# Designing a minibinder against an SLH domain-containing protein

The target was an SLH domain-containing protein from an unclassified Geomicrobium.

Target sequence, possibly one domain of the protein: MTESPFADVPASNVYADVATVMKETGIMVGQQNNTIFNAGEGLTREQMASVLVRAFDLESLGGNPEVIDLNDSSDVHRENILILTEHGITQTEDQRFRPREVVNRGQMALFIDRILTNVHVE

Starting binder sequence: MITLEELVEEFKEVFKKQLKLDDKPPNEETKEEYEKLKRRRRELRKIAKENGIPYIVVFFKAIDELEGEIVIEKKNQ

The two are predicted to dock like this:
């Protein structure tokens, strides 16, 4: 966090750009952001898992993470949920991913933070 | 020269098409469409880099706009 891997793009500049977008969209405004994303609307967590895996070209690391509610997900998203979990992008609570829940603003912020931490991003 | 807003729109369209394919039975046509969308997304990521636009900003803005569109469509039904 204190030093960027890009010599001409300091870590503070990357966070400033992301922080600006988060402020414009209200994601980092805490509880009000969660209220704006009413339950049952928007992208589900399984859809977000596939979007993240595709957007950042994540690949299986050969692990077998335990996700006890994987069968709640549709088949097309299951491998991506496992890949996302292997990369530490989402933390399962009690080994549950909760694939059918709609992603709220707090969950989105967590995904982005972990992408910035765990994935090489340009 | 492409703008951030243009890149965001292009990425949003890729994500929409991928999510639409996710609802279809897998077959040779959907497999080919996934590959085309993968190539397009990688092309757009390269364009963002060439234009000095951080990919994470493009991605986040595209997803935020896509979620907003889904919410609005549900309210209008």
């Amino acid at each position: 966090m204190t030093e960027s891997p890009f010599a001409d793009v300091p870590a503070s500049n990357v966070y400033a750009d992301v922080a600006t977008v988060m402020k414009e969209t209200g994601i980092m405004v805490g509880q009000q952001n969660n209220t704006i994303f009413n339950a049952g609307e928007g992208l589900t967590r399984e859809q977000m898992a596939s979007v993240l895996v595709r957007a950042f070209d994540l690949e299986s690391l050969g692990g077998n993470p335990e996700v006890i509610d994987l069968n709640d997900s549709s088949d097309v998203h299951r491998e991506n949920i496992l890949i996302l979990t292997e990369h530490g992008i989402t933390q399962t609570e009690d080994q549950r991913f909760r694939p059918r829940e709609v992603v709220n603003r707090g969950q989105m912020a967590l995904f982005i933070d972990r992408i910035l931490t765990n994935v090489h991003v340009e | 020269m492409i703008t951030l807003e243009e890149l965001v729109e292009e990425f949003k369209e890729v994500f929409k098409k991928q999510l639409k394919l996710d609802d279809k039975p897998p077959n040779e046509e959907t497999k080919e469409e996934y590959e085309k969308l993968k190539r397009r997304r990688r092309e757009l990521r390269k364009i963002a880099k060439e234009n000095g636009i951080p990919y994470i900003v493009v991605f986040f803005k595209a997803i935020d706009e896509l979620e907003g569109e889904i919410v609005i469509e549900k309210k209008n039904q």

All structures and binding effects described here were computed, and none was measured.

## Helix 1 and the target surface around V51 and R54

The first variant was Q18W+L19R. In the binder's first helix, Q18 lay against target R54, and L19 against target Q47 and V51. The binder bearing these mutations was predicted to stick to the target worse than the starting design, which remained the current lead.

W18 spread over target V51, R54 and A55, but R19 only grazed target L43, and binder F15 lost its contact with target A55. A charge may have suited the leucine's site poorly, or the bulky tryptophan may have displaced its neighbours.

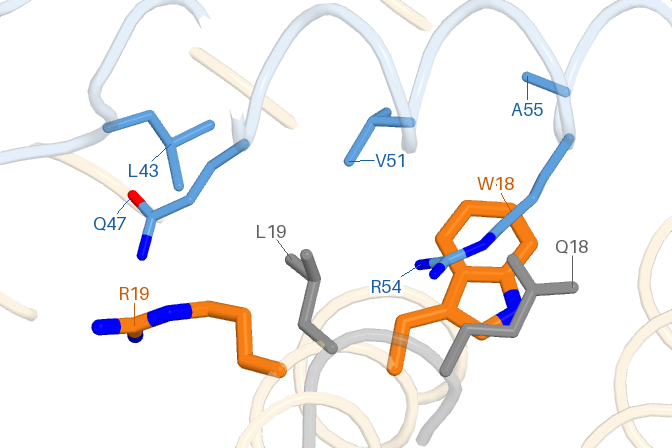
Q18W+L19R near target L43, Q47, V51, R54 and A55, with old side chains in gray, new ones in orange and target residues in blue. Each close-up shows one of several predicted models, with close polar atoms joined by dashes; the text counts only contacts that most of the models share.

## The salt bridges to target R54 and R105

In D22A+Y34L+V57T+D64E, both aspartates had formed salt bridges: D22 with target R54, beside V76 and H77, and D64 with target R105, beside T25. Y34 had skimmed target R54 and V76, while V57 had met target D17 and V18. With these mutations, predicted binding appeared greatly diminished.

The binder could not be placed reliably on the target. Losing the charge pair at D22 was a plausible cause, though it was not tested alone.

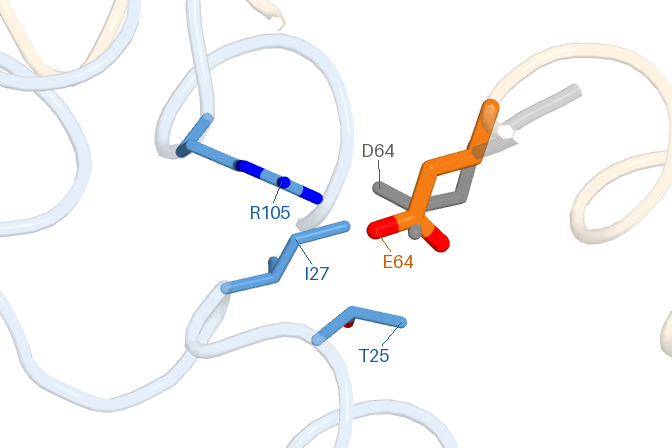
D64E laid onto the earlier design's pose, with target T25, I27 and R105.

D64E+G68I lengthened the same acidic partner of target R105 and replaced a glycine that had no steady target contact. This pair improved predicted affinity and became the current lead.

I68 rested on target F37, whereas E64 lost the salt bridge and only brushed target T25 and I27. Isoleucine may have helped by covering a nonpolar patch, or by steadying helix 3 better than flexible glycine, but the two mutations' contributions could not be separated.

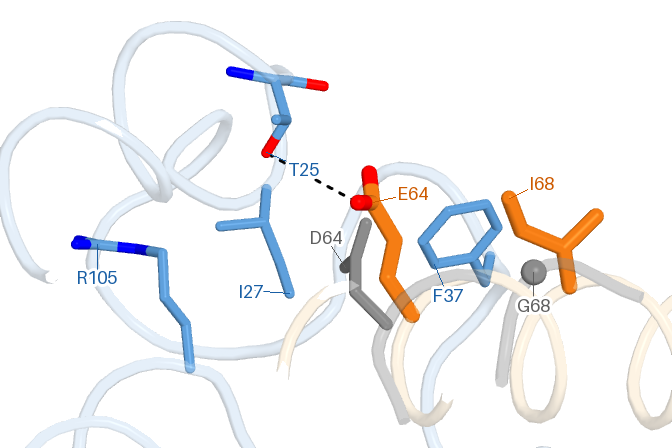
D64E+G68I with target T25, I27, F37 and R105.

## The hydrophobic patch around target A55, F56 and M108

Q18L+Y55W altered the glutamine beside target R54 and a tyrosine that lay on target A55 and F56, hydrogen bonding to the backbone of A55. For the modelled complex, this was a strongly affinity-reducing change from the current lead.

No dependable binding arrangement emerged. Tryptophan is larger than tyrosine and lacks its hydroxyl, so it may have fitted the site poorly, although a cost from Q18L could not be excluded.

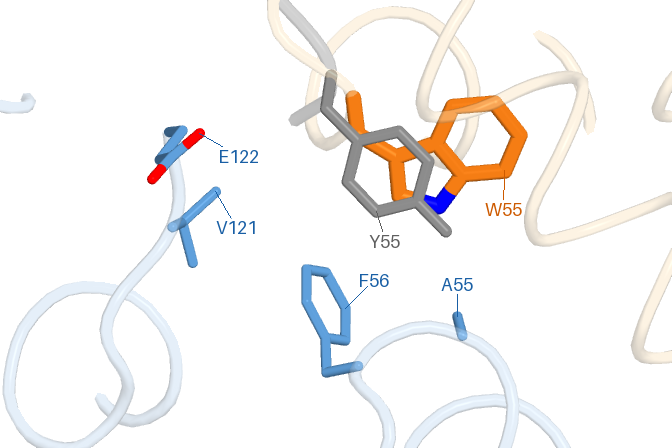
Y55W laid onto the earlier design's pose, with target A55, F56, V121 and E122.

Next came Q18R+R45I+F59Y+E64Q. Q18 had touched target R54, R45 had paired with target D57, and E64 had grazed target T25 and I27. F59 had sat among target V51, L52, A55, F56 and I112. The computed consequence was that binding worsened sharply.

Without a trustworthy model of the complex, only chemistry suggested reasons. F59Y would bring a hydroxyl into a nonpolar pocket, Q18R would put a positive charge beside target R54, and R45I would remove a salt bridge.

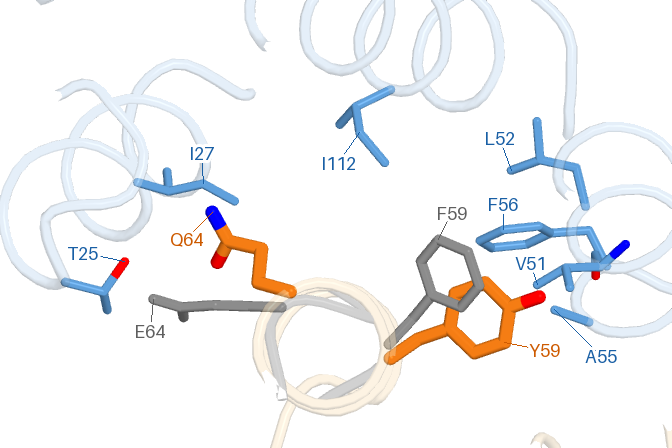
F59Y+E64Q laid onto the earlier design's pose, with target T25, I27, V51, F56 and I112.

R41I+F60Y+K61Y+V71A spanned helices 2 and 3. R41 had lain along target R54 and A55, with a hydrogen bond to the R54 backbone and a salt bridge to target D57. F60 had contacted target I27, M108 and I112, K61 had just reached target T25, and V71 had met target F37 and E41. The resulting binder was predicted to stick better than the current lead and replaced it, with D64E+G68I carried along.

I41 settled on target A55, Y60 on target M108 and A71 on target E41, while Y61 found no lasting partner. Binder E64 now paired with target R105, I63 reached target L43, and R45 traded its salt bridge for a hydrogen bond to the backbone of target A55. The mutated residues' own contacts did not explain the gain, which may have come from these surrounding adjustments.

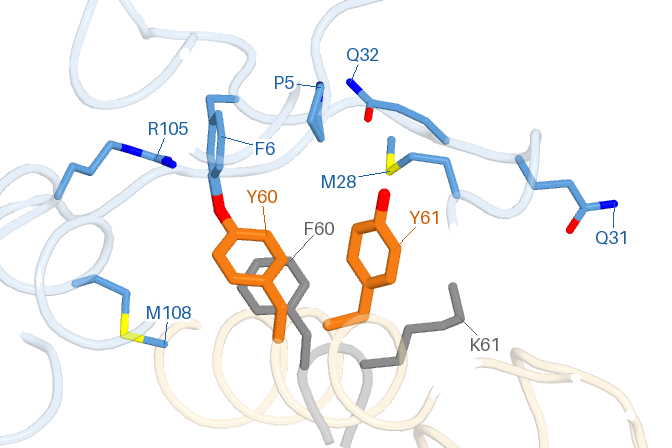
F60Y+K61Y with target P5, F6, M28, Q31, Q32, R105 and M108.

In K12R+K36E+Y55F+E64D, neither lysine had engaged the target steadily. Y55 had held its backbone hydrogen bond while touching target A55, F56 and V121, and E64 had paired with target R105. In the presence of these mutations, modelled binding appeared diminished.

F55 stayed on target A55 and F56 but lacked the hydrogen bond, and the shorter D64 scarcely reached target R105. R12 and E36 remained out of contact. Either weakened polar interaction could have accounted for the decline.

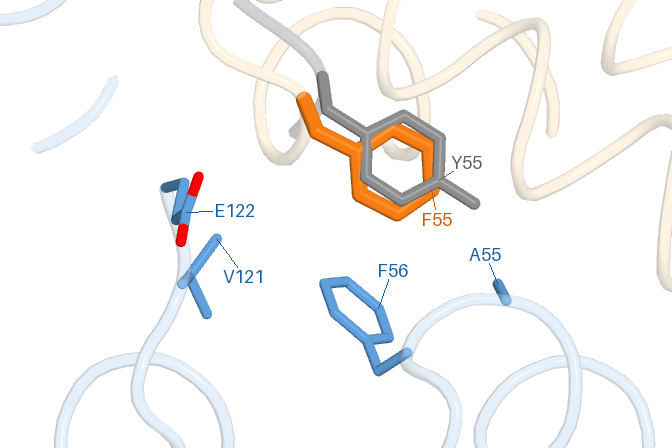
Y55F with target A55, F56, V121 and E122.

## Target L43 and the contacts along helices 1 and 3

Y34F+E64D+L66Q+I68L again shortened the partner of target R105. Y34 had skimmed target R54 and V76, L66 had rested on target L43, and I68 no longer had a steady contact in the current lead. This combination weakened predicted affinity.

The binder shifted on the target. D64 kept the salt bridge, Q66 hydrogen bonded to target R105, and F34 met target R54, but binder E67 and I70 both left target L43. The new hydrogen bond apparently did not make up for the lost packing around that leucine.

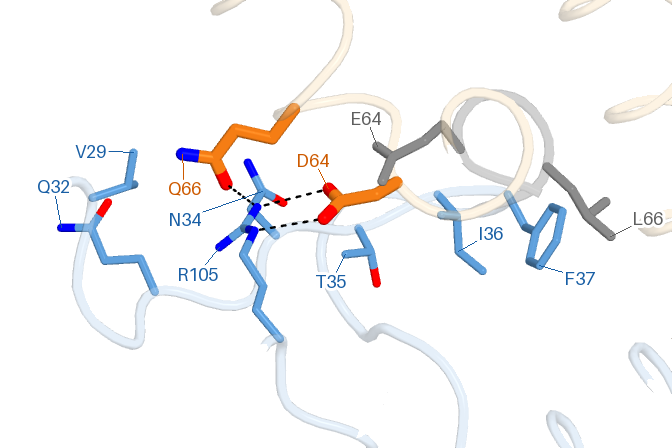
E64D+L66Q with target Q32, T35, F37 and R105.

L19F+D22F+Y55R+E67L changed only interface residues. L19 had touched target Q47 and V51, D22 had paired with target R54, Y55 had covered target A55, F56 and V121, and E67 had lain on target G42 and L43. The variant was computed to be a severely affinity-reducing change.

Its position on the target was left uncertain. Likely liabilities were the lost salt bridge, extra bulk on helix 1 and a charged arginine where an aromatic ring had fitted.

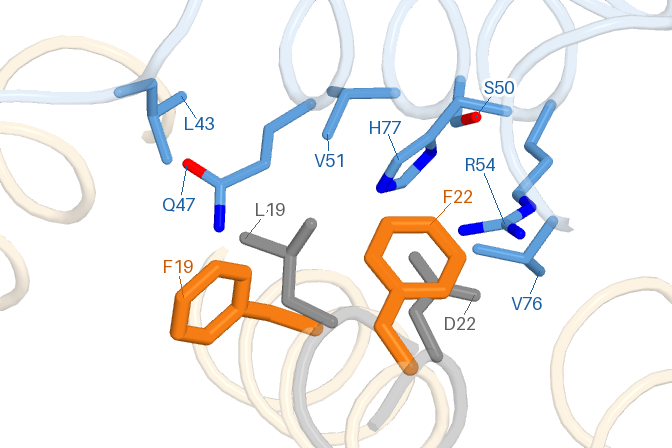
L19F+D22F laid onto the earlier design's pose, with target Q47, V51, R54, V76 and H77.

F15Y+Q18D stayed within helix 1, where F15 lay on target V51 and A55, and Q18 on target R54. As a consequence, predicted binding worsened greatly.

Y15 kept target A55 but lost V51, and D18 touched target R54 without forming a salt bridge. Binder I63 also lost target L43 and M108. The added hydroxyl may have been unwelcome on a nonpolar surface, disturbing how the binder sat, though the aspartate could have contributed.

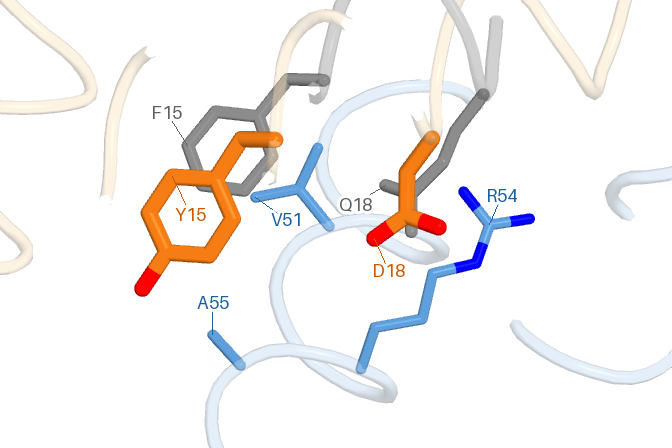
F15Y+Q18D with target V51, R54 and A55.

## The rim near target E122 and the adjoining core

K49L+P54K replaced a lysine paired with target E122 and a loop proline with no steady contact. The binder bearing them was expected to stick about as well as the current lead, which was kept.

L49 only brushed target E122, and K54 did the same with target V14. The salt bridge therefore seemed dispensable, as charge pairs with the end of a chain often are.

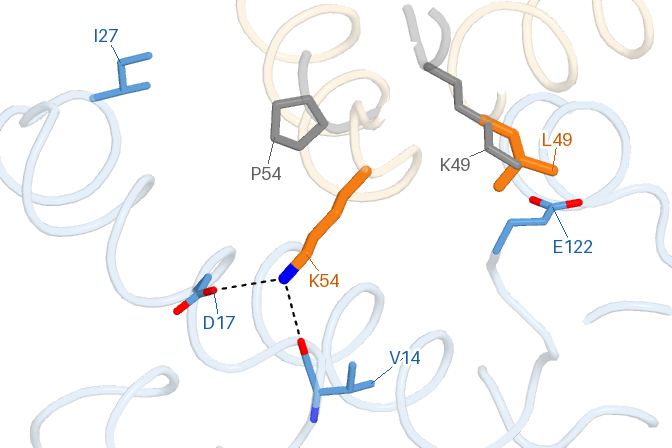
K49L+P54K with target V14, D17, I27 and E122.

In E5H+F15A+R45F+V57L, E5 had made no regular contact. F15 had covered target V51 and A55, R45 had hydrogen bonded to the backbone of target A55, and V57 had touched target M22. With these mutations present, computed binding appeared much diminished.

No convincing complex was obtained. Removing the F15 ring probably left a gap in the hydrophobic contact, but the changes at binder positions 45 and 57 were also suspects.

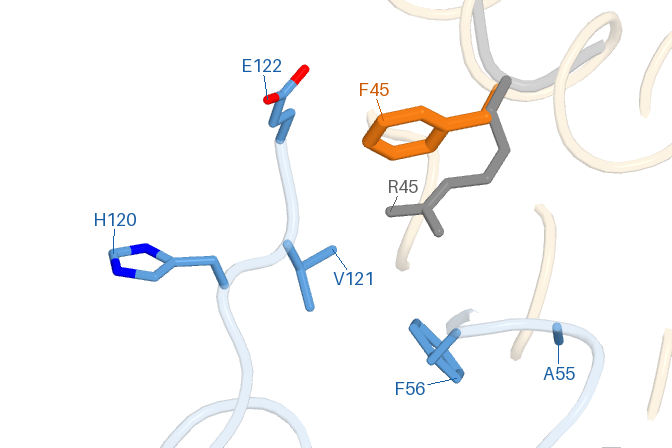
R45F laid onto the earlier design's pose, with target A55, F56, H120, V121 and E122.

Y60I+K74Y exchanged a tyrosine resting on target M108 and a lysine that just reached target E41 and G42. The pair left predicted affinity about as it was and was not carried forward.

I60 contacted target M22 and I112, while Y74 took over target E41 from binder A71. Position 60 seemed not to require a ring, perhaps because several nonpolar target residues lay within reach.

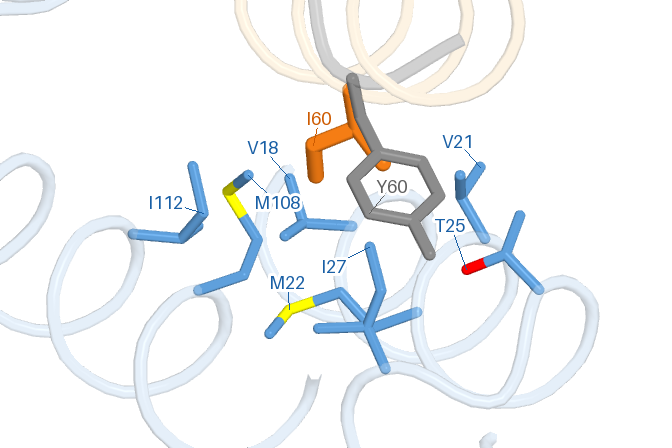
Y60I with target M22, I27, M108 and I112.

L4I+F15N+P54N+F59M involved two residues without steady contacts, L4 and P54, and two phenylalanines. Both F15 and F59 had touched target V51 and A55, and F59 also reached target L52, F56 and I112. In the model, this change reduced affinity by a wide margin.

N15 hardly met target V51, M59 retained only target A55 and F56, and I4 and N54 stayed unengaged. The loss of broad aromatic surfaces was the likeliest explanation, since neither a small amide nor a flexible methionine reproduced their packing.

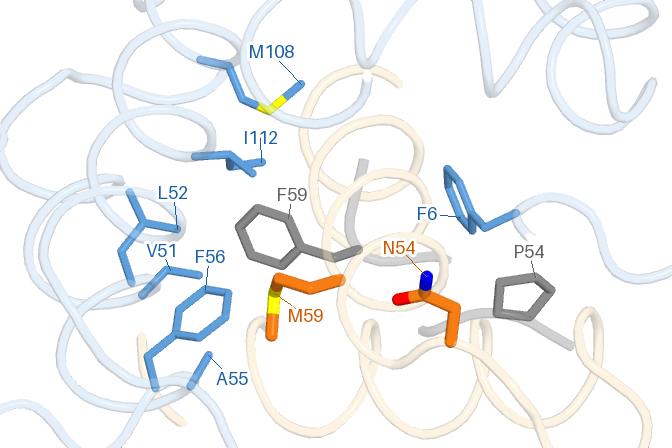
P54N+F59M with target V51, L52, A55, F56 and I112.

E5R+L19T+K49T+I63P followed. E5 had lacked a steady partner, L19 had met target Q47 and V51, K49 had paired with target E122, and I63 had lain against target L43 and M108. Binding was predicted to worsen drastically.

The variant had no reliable placement. Proline lacks the backbone hydrogen that a helix needs for its hydrogen bonding, so I63P may have distorted helix 3, while L19T would have removed nonpolar surface.

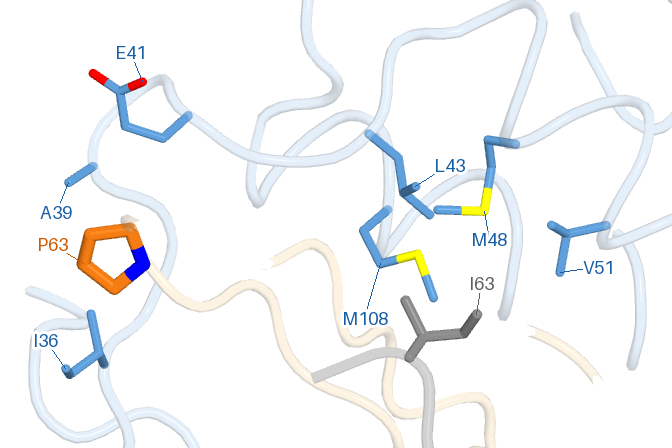
I63P laid onto the earlier design's pose, with target L43, M48, V51 and M108.

## Helices 1 and 2 around target R54 and D57

Q18E+Y34L concerned two neighbours of target R54: Q18 lay against it, and Y34 lightly touched both it and target V76. This binder was predicted to stick about as well as the current lead, which stayed in place.

E18 and L34 both contacted target R54, as did binder K38 and I41, but the glutamate formed no salt bridge. Further contact with this arginine seemed to add little, possibly because binder D22 already supplied a countercharge.

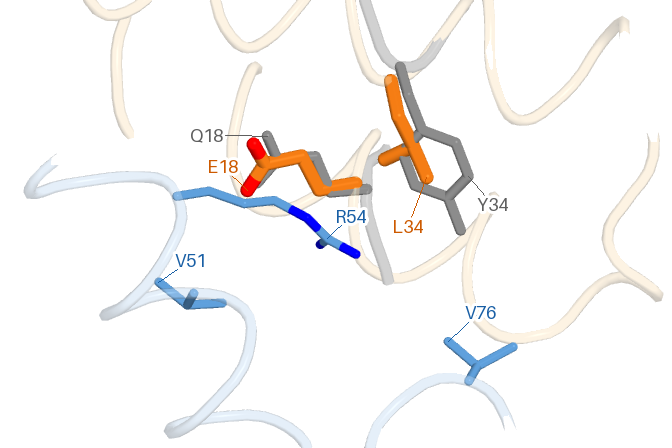
Q18E+Y34L with target V51, R54 and V76.

Q18L+Y34A+E64M+I70V changed the same two neighbours of target R54, along with E64, the partner of target R105, and I70, which rested on target L43. In their presence, predicted binding appeared diminished.

L18 and V70 preserved the earlier contacts, A34 made none that lasted, and M64 lay on target F37 with no charge to offer target R105. The missing salt bridge was one possible cause, as was binder I63 leaving target L43. Because this variant still formed a modelled complex with Q18L, Y55W became the likelier culprit in the earlier Q18L+Y55W.

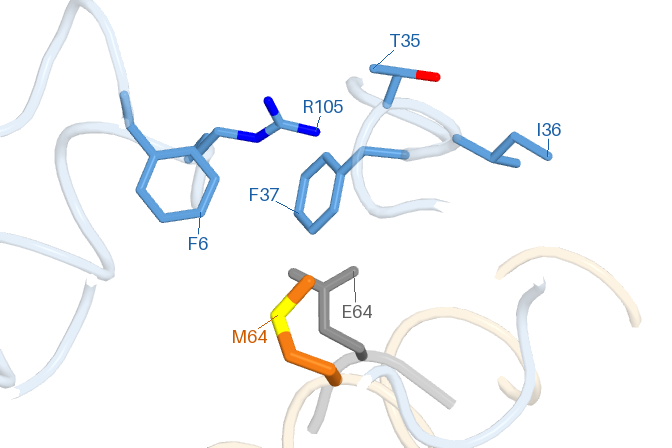
E64M with target F6, T35, I36, F37 and R105.

In E5Q+K38L+I41Y+R42K, E5 had no steady contact and I41 had sat on target A55. K38 had grazed target D57, with which R42 had formed a salt bridge. These mutations weakened computed affinity and were not kept.

K42 preserved the salt bridge, L38 met target R54, and Y41 covered target R54 and A55. However, binder F15 and R45 lost their interactions with target A55, and L19 lost target V51. The large tyrosine may have crowded more useful contacts off this patch.

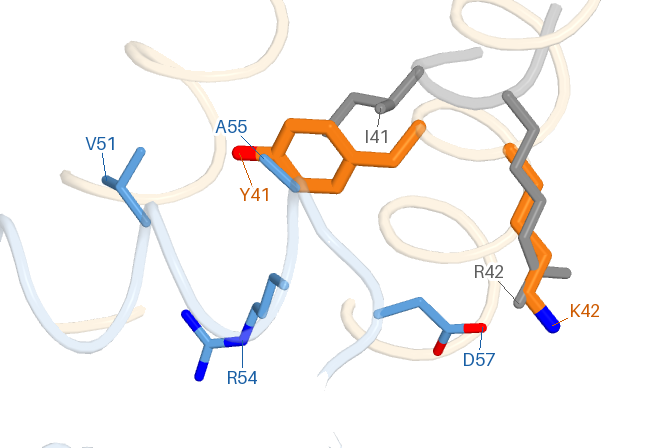
I41Y+R42K with target V51, R54, A55 and D57.

## The interface as a whole

The best design overall carried R41I+F60Y+K61Y+D64E+G68I+V71A. It was predicted to bind far better than the starting design, and its interface was modelled with confidence.

Final binder sequence: MITLEELVEEFKEVFKKQLKLDDKPPNEETKEEYEKLKRRIRELRKIAKENGIPYIVVFYYAIEELEIEIAIEKKNQ

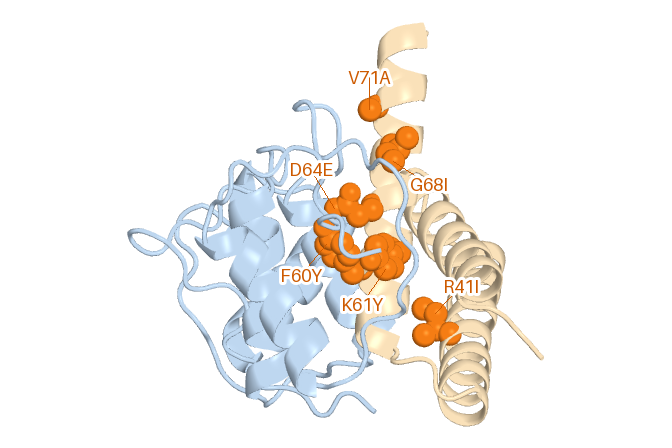
The whole final complex, with the target in pale blue, the binder in pale orange and side chains that differ from the start as orange spheres.

Mutations always came in groups, so preferences at single positions remained inferences. The predictions favored an aromatic core over target V51, L52, A55, F56 and I112, with phenylalanine at binder positions 15 and 59 and a tyrosine at 55 to hydrogen bond to the target backbone. They also favored aliphatic residues around it: L19 on target V51, I41 on target A55, and I63, L66 and I70 along target L43. The preferred designs paired binder D22 with target R54 and, in the best one, E64 with target R105, while keeping a positive residue at 42 opposite target D57.

Binder positions 49, 54, 60 and 74 accepted the changes in two neutral variants, as did 18 and 34 in a third. The predictions disfavored variants that shrank the core phenylalanines or made them more polar, replaced Y55, L19 or D22, put large rings at 18 or 41, pulled helix 3 away from target L43, or introduced proline into that helix.